Nanobody substitutions against Echinococcus granulosus fatty acid-binding protein homolog 1

The site on fatty acid-binding protein homolog 1 from Echinococcus granulosus posed a mixed chemical problem. Greasy helical side chains lay beside loops bearing hydroxyls and charges, so a nanobody had to cover nonpolar surface without stranding polar groups away from water. All structures and outcomes here were computed, and none was tested experimentally.

Target sequence: MEAFLGTWKMEKSEGFDKIMERLGVDFVTRKMGNLVKPNLIVTDLGGGKYKMRSESTFKTTECSFKLGEKFKEVTPDSREVASLITVENGVMKHEQDDKTKVTYIERVVEGNELKATVKVDEVVCVRTYSKVA

Starting nanobody: AVQLQASGGGFVQPGGSLRLSCAASGFTVSTFIMGWFRQAPGKEREFVSAIFRIRGSTYYADSVKGRFTISRDNSKNTVYLQMNSLRAEDTATYYCAAVRVSSGRFGSKGYWGQGTQVTVSS

A model of the two together, with the target as the first chain:
Amino acid sequence: MEAFLGTWKMEKSEGFDKIMERLGVDFVTRKMGNLVKPNLIVTDLGGGKYKMRSESTFKTTECSFKLGEKFKEVTPDSREVASLITVENGVMKHEQDDKTKVTYIERVVEGNELKATVKVDEVVCVRTYSKVA
Amino acid sequence: AVQLQASGGGFVQPGGSLRLSCAASGFTVSTFIMGWFRQAPGKEREFVSAIFRIRGSTYYADSVKGRFTISRDNSKNTVYLQMNSLRAEDTATYYCAAVRVSSGRFGSKGYWGQGTQVTVSS
Repeated sequence: MEAFLGTWKMEKSEGFDKIMERLGVDFVTRKMGNLVKPNLIVTDLGGGKYKMRSESTFKTTECSFKLGEKFKEVTPDSREVASLITVENGVMKHEQDDKTKVTYIERVVEGNELKATVKVDEVVCVRTYSKVA
Repeated sequence: AVQLQASGGGFVQPGGSLRLSCAASGFTVSTFIMGWFRQAPGKEREFVSAIFRIRGSTYYADSVKGRFTISRDNSKNTVYLQMNSLRAEDTATYYCAAVRVSSGRFGSKGYWGQGTQVTVSS
């Protein structure tokens, strides 16, 4: 988890519209939502607890979790999901289950770059972040 | 009920200008993300411009940036699209759209108005 802590600015997002489409997000909502590039903030709350926050020019979402323990999360498109986050061999694995589809997110840090790979079925999105000093 | 009524379309020569209006009822335009989309015959509906709630951040498709301006008049509950330096490729039916945002999250359903035709021809 240490490598993931900090504030990450989204530099690039490829394929997110297709992910949203596979998840059943309405056309207008997909196009409007894809205009926003939220920062990702990962915080150590102590006691094995962490917070992951998505911030943009308007208020966005956050969740708190312990590794390996399922928790409830509400996505930016207002779906309630059962989530699980683990870290294995430097890879943060994040699952979001909305009871019809499971979204798999893998995050990897290399230097000052965080790469998030989002998958639903065969659909893939890659998001790239840079660490804010 | 949420209703959007787009107007102001018409025929214009290349290089000309038009202003589209989107009058809203059933909600306050400043509390939604408001936007414009367009659809040319035989093509998919595409994003043109959006204005985000409260702070009014604006966004534009690359093809219209610098030529089109979206604005909001809260006293008239209306959103405008000022279209300058019009080109033949801007010919399309233009649609006003809205998305609710609550607690930093998008609503599950977007709303559309009736389209207004813009024709740019010499």

Numbering runs sequentially along each chain, with no antibody scheme. Each candidate was built from and compared with the working design, the best one up to that point.

1. Arg55Tyr appeared inconsequential for predicted binding. In the binder's CDR2, arginine had only grazed target Thr57, whereas tyrosine rested against it, and binder Ile33 and Ile54 picked up target Phe58 and Lys59, respectively. The extra contact brought no evident benefit, and Arg55 stayed.

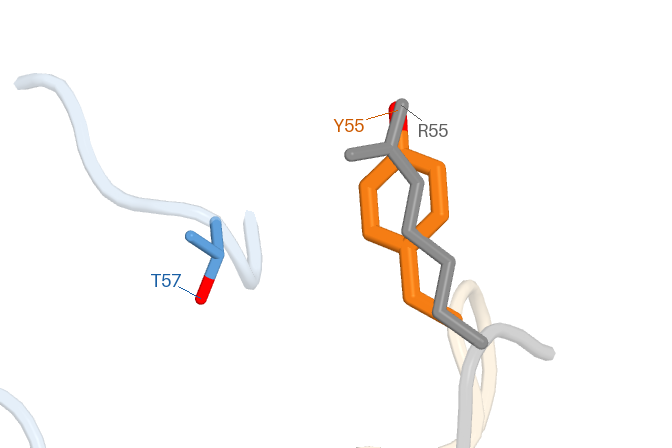
Arg55Tyr beside target Thr57, with the old side chain in gray, the new one in orange and the target in blue. Here and below, any dashes link polar atoms that lie close in one sampled model; a bond that most other predictions lack is treated as absent in the text.

2. Should Val99Ala be adopted, the prediction ran, the target would be held far more weakly. This CDR3 valine had sat against target Val28 and Thr29, and with alanine the complex could not be modelled reliably. Trimming it probably removed important support against the helix, so valine was kept.

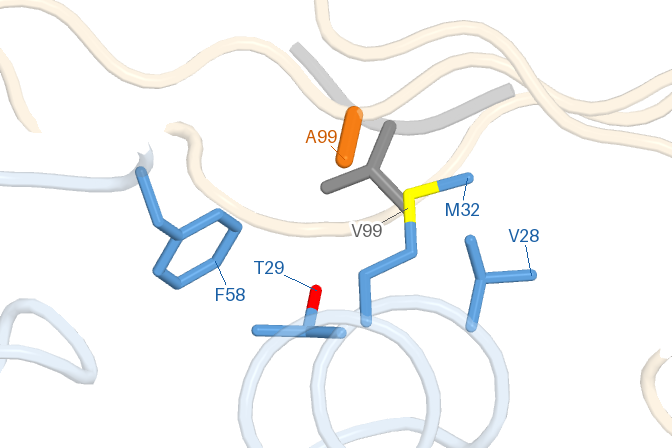
Val99Ala with target Val28, Thr29, Met32 and Phe58.

3. If given Phe52Leu, the binder was expected to bind worse. The CDR2 ring had spanned target Leu35, Val36 and Phe58, but leucine reached only Phe58. Although binder Ile33 also gained Phe58, that apparently could not replace the ring's coverage, and the substitution was dropped.

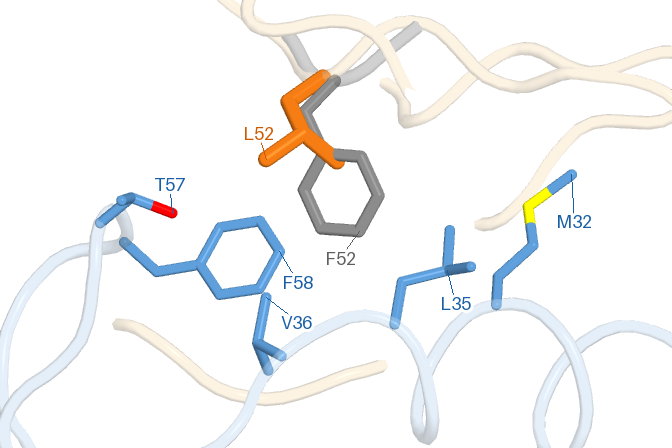
Phe52Leu with target Leu35, Val36 and Phe58.

4. A quick pass on Gly35Tyr: it seemed to hurt predicted binding badly. The CDR1 glycine had lain just within reach of target Met32, and tyrosine left no trustworthy arrangement of the complex. There was probably no room for a ring, so glycine remained.

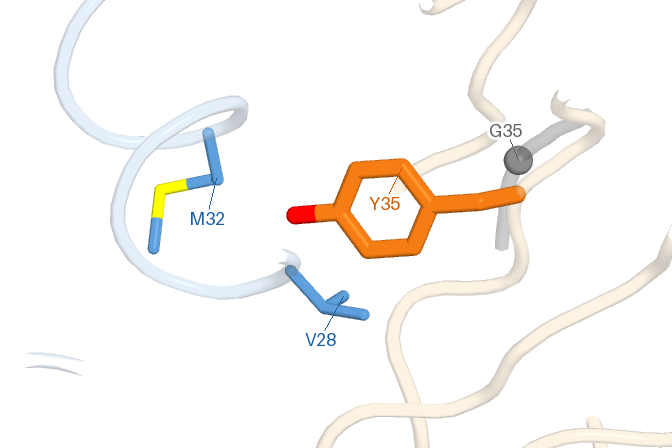
Gly35Tyr near target Val28 and Met32.

5. Phe52Val appeared detrimental to modelled binding. Like leucine, valine retained target Phe58 and lost Leu35 and Val36, while binder Ile33 again gained Phe58. Hydrophobicity without reach seemed insufficient here, and the starting sequence remained the working design.

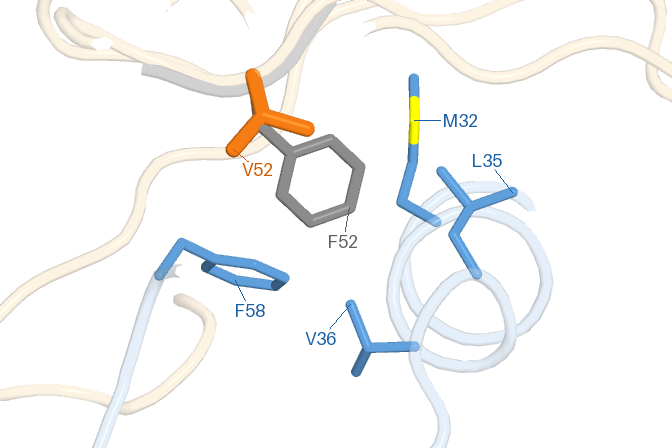
Phe52Val with target Met32, Leu35, Val36 and Phe58.

6. With Ser108Ala adopted, the target was predicted to be held more tightly. The CDR3 serine had skimmed target Asp26 and Thr29, and alanine skimmed Phe58 and Ser78 as well. Binder Ile33 and Val99 now met target Phe58, and binder Phe52 met target Thr57. Meanwhile, binder Arg105 left target Thr61 and Pro76, and binder Phe106 left target Thr29. Removing the hydroxyl may have let the loop settle differently. This became the working design.

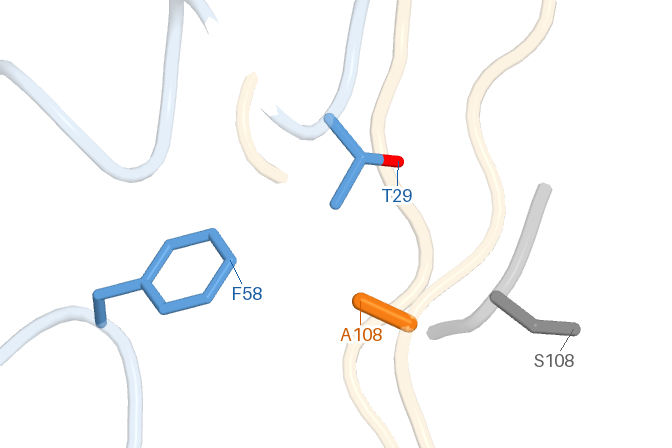
Ser108Ala near target Thr29 and Phe58, with the old binder laid onto the new pose.

7. If given Gly107Arg, the binder was expected to bind better. Glycine's backbone had hydrogen-bonded to target Ser78. Arginine reached out from CDR3 to form a salt bridge with target Asp77, hydrogen-bond to the backbone of target Leu23 and lie against target Ser78 and Arg79. Binder Tyr59 also gained a hydrogen bond to target Thr57. These gains presumably outweighed the like charge of Arg79 and some lost packing elsewhere, and the substitution was carried forward.

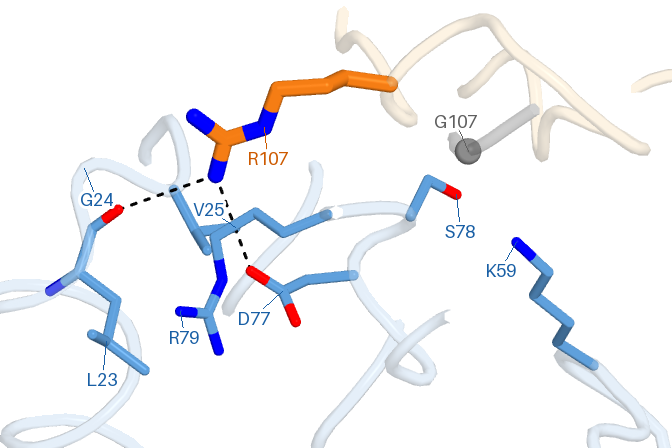
Gly107Arg with target Leu23, Asp77, Ser78 and Arg79.

8. A quick pass on Ser102Gly, Ser103Thr and Phe106Glu together: they seemed to help predicted binding. In CDR3, Gly102 kept a backbone hydrogen bond to target Lys59 and used its backbone to replace serine's bond to target Ser78. Thr103 brushed both residues, where serine had made no lasting contact, and position 106 stayed at the fringe of Ser78. Backbone hydrogen bonds also appeared from binder Val101 to target Ser78 and from binder Ala108 to target Asp77. The loops may have fitted more closely, though no single substitution could be credited. All three were kept.

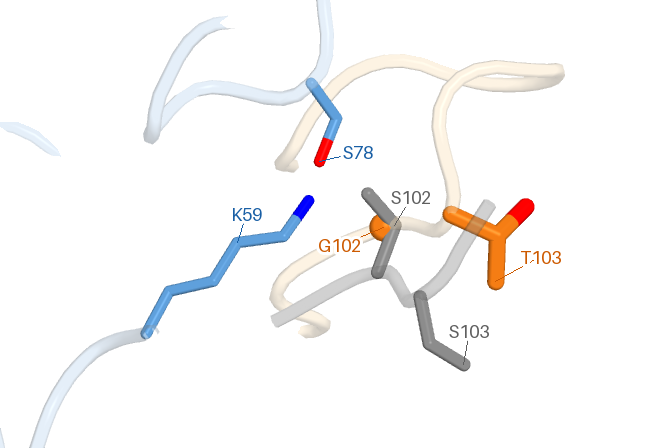
Ser102Gly and Ser103Thr beside target Lys59 and Ser78.

9. Ile33Asn appeared to make no real difference to computed binding. The CDR1 isoleucine had leaned on target Met32 and Phe58, while asparagine hydrogen-bonded to the Phe58 backbone. Binder Arg53 lost its own bond to that backbone, and packing around target Met32 shifted. The exchanges plausibly cancelled out, and Ile33 stayed.

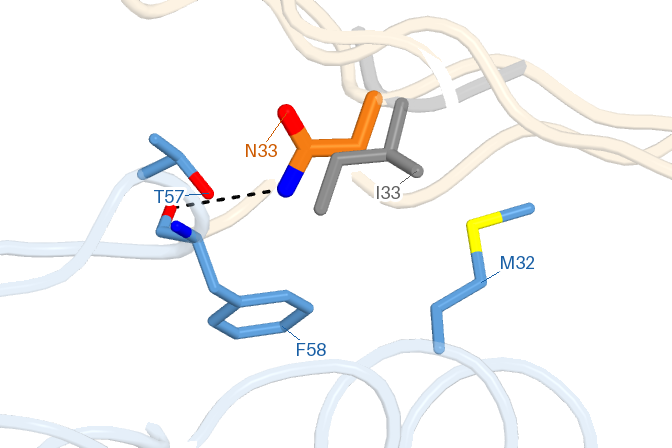
Ile33Asn with target Met32, Thr57 and Phe58.

10. Should Ala50Ile, Ala98Tyr and Gly104Gln be adopted, the predicted hold on the target would be far weaker. In CDR2, Ile50 added target Leu35 to the existing Met32 contact, but binder Phe37 lost Met32 and binder Phe52 lost Leu35. In CDR3, position 98 still only grazed target Val28, and Gln104 gave up glycine's faint contact with target Val74, Ser78 and Glu80. Crowding was a possible cause, but the substitutions were not separated, and none was retained.

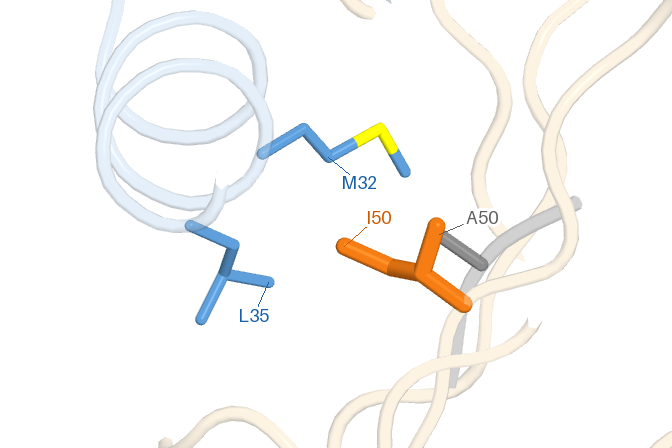
Ala50Ile beside target Met32 and Leu35.

11. If given Ser57Ala, the binder was expected to bind about the same. This CDR2 position went from brushing target Thr57 to resting on it. Among other shifts, binder Arg105 gained a salt bridge with target Glu80, while binder Arg53 lost its bond to target Phe58. With no clear net gain, serine was kept.

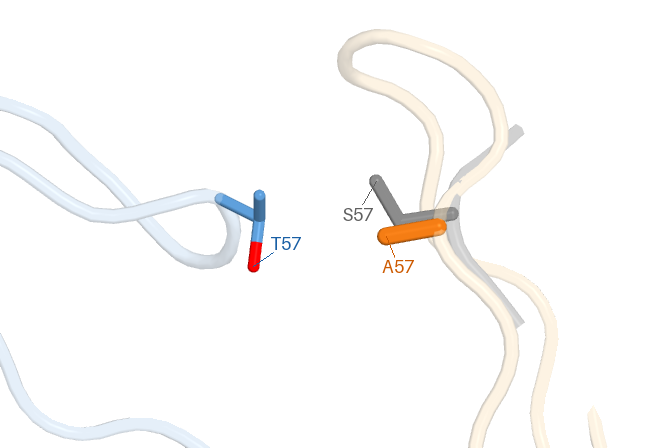
Ser57Ala beside target Thr57.

12. A quick pass on Arg53Pro: it seemed to hurt modelled binding severely. The CDR2 arginine had hydrogen-bonded to the backbone of target Phe58, whereas proline made no stable contact, and binder Phe52 and Tyr59 both lost target Thr57. Candidates 9 and 11 had shed the same arginine bond without penalty, so distortion of the loop by proline was the likelier explanation. Arg53 stayed.

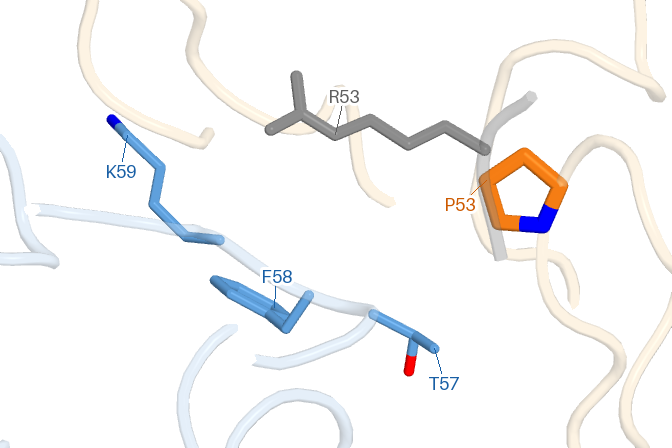
Arg53Pro with target Thr57, Phe58 and Lys59.

13. Arg107Trp appeared strongly detrimental to predicted binding. Tryptophan lay against target Asp77 and Arg79, but the salt bridge to Asp77 and the bond to the target's Leu23 backbone vanished. Binder Val101 also lost its bond to target Ser78. Bulk apparently could not stand in for arginine's charge and hydrogen bonding, so arginine was retained.

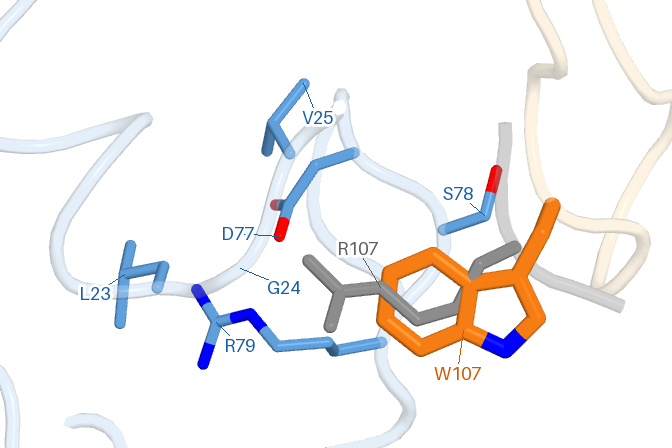
Arg107Trp with target Leu23, Asp77, Ser78 and Arg79.

14. With Val101Tyr adopted, the target was predicted to be held more weakly. Tyrosine preserved this CDR3 position's packing against target Phe58 and Lys59 and added a hydrogen bond to the Phe58 backbone. However, its backbone bond to target Ser78 disappeared, as did those from binder Gly102 to target Lys59 and Ser78. The larger ring probably displaced the loop, and valine stayed.

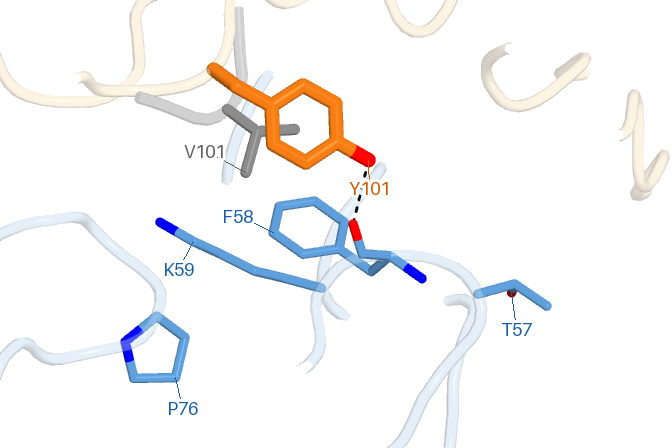
Val101Tyr with target Thr57, Phe58, Lys59 and Pro76.

15. If given Phe52Ala, the binder was expected to bind worse. Alanine kept target Thr57 and Phe58 but lost Leu35 and Val36, as leucine and valine had. Binder Tyr59 picked up target Val36 and Phe58, seemingly without compensating, and CDR3 lost backbone bonds to target Asp77 and Ser78. Phenylalanine was kept.

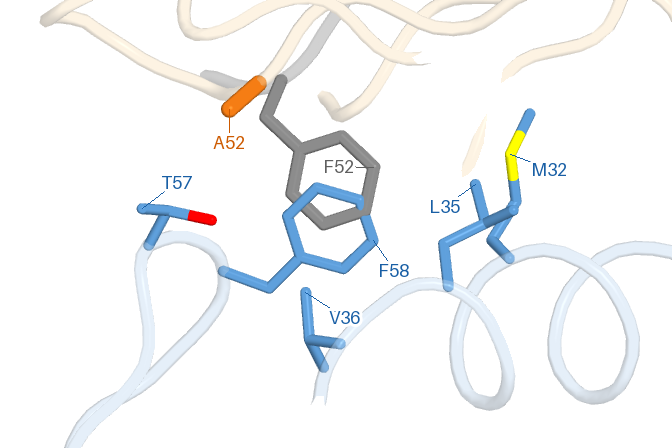
Phe52Ala with target Leu35, Val36, Thr57 and Phe58.

The best design overall was candidate 8, carrying Ser102Gly, Ser103Thr, Phe106Glu, Gly107Arg and Ser108Ala. It was predicted to bind far better than the start, with a confidently modelled interface.

Final nanobody: AVQLQASGGGFVQPGGSLRLSCAASGFTVSTFIMGWFRQAPGKEREFVSAIFRIRGSTYYADSVKGRFTISRDNSKNTVYLQMNSLRAEDTATYYCAAVRVGTGRERAKGYWGQGTQVTVSS

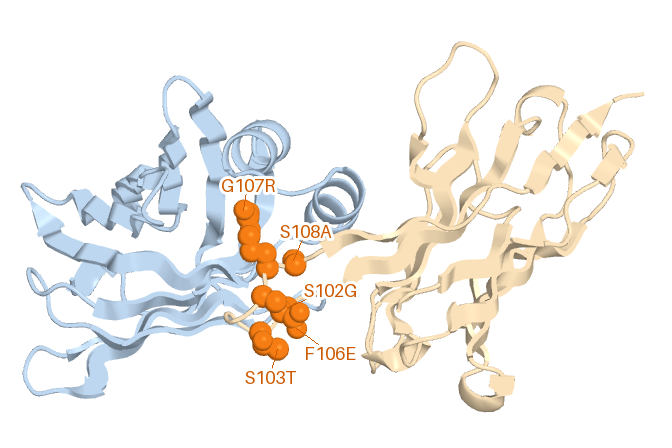
The whole final complex, with the target in pale blue, the binder in pale orange and side chains that differ from the start as orange spheres.

Against the target's helices and nearby Phe58, the predictions favored a fitted hydrophobic surface, with an aromatic ring at binder position 52, valine at 99 and glycine at 35. Framework Phe37, Phe47 and Trp112 also covered the helices, though they were never varied. Against the target's polar loops, they favored arginine at binder position 107 to pair with target Asp77, alanine at 108, and compact residues at 101 and 102 whose backbones could reach target Ser78. Binder positions 33, 55 and 57 tolerated the substitutions tried. The changes to avoid in the binder were shrinking 52 or 99, placing large rings at 35, 101 or 107, putting proline at 53, and enlarging 50, 98 and 104 together.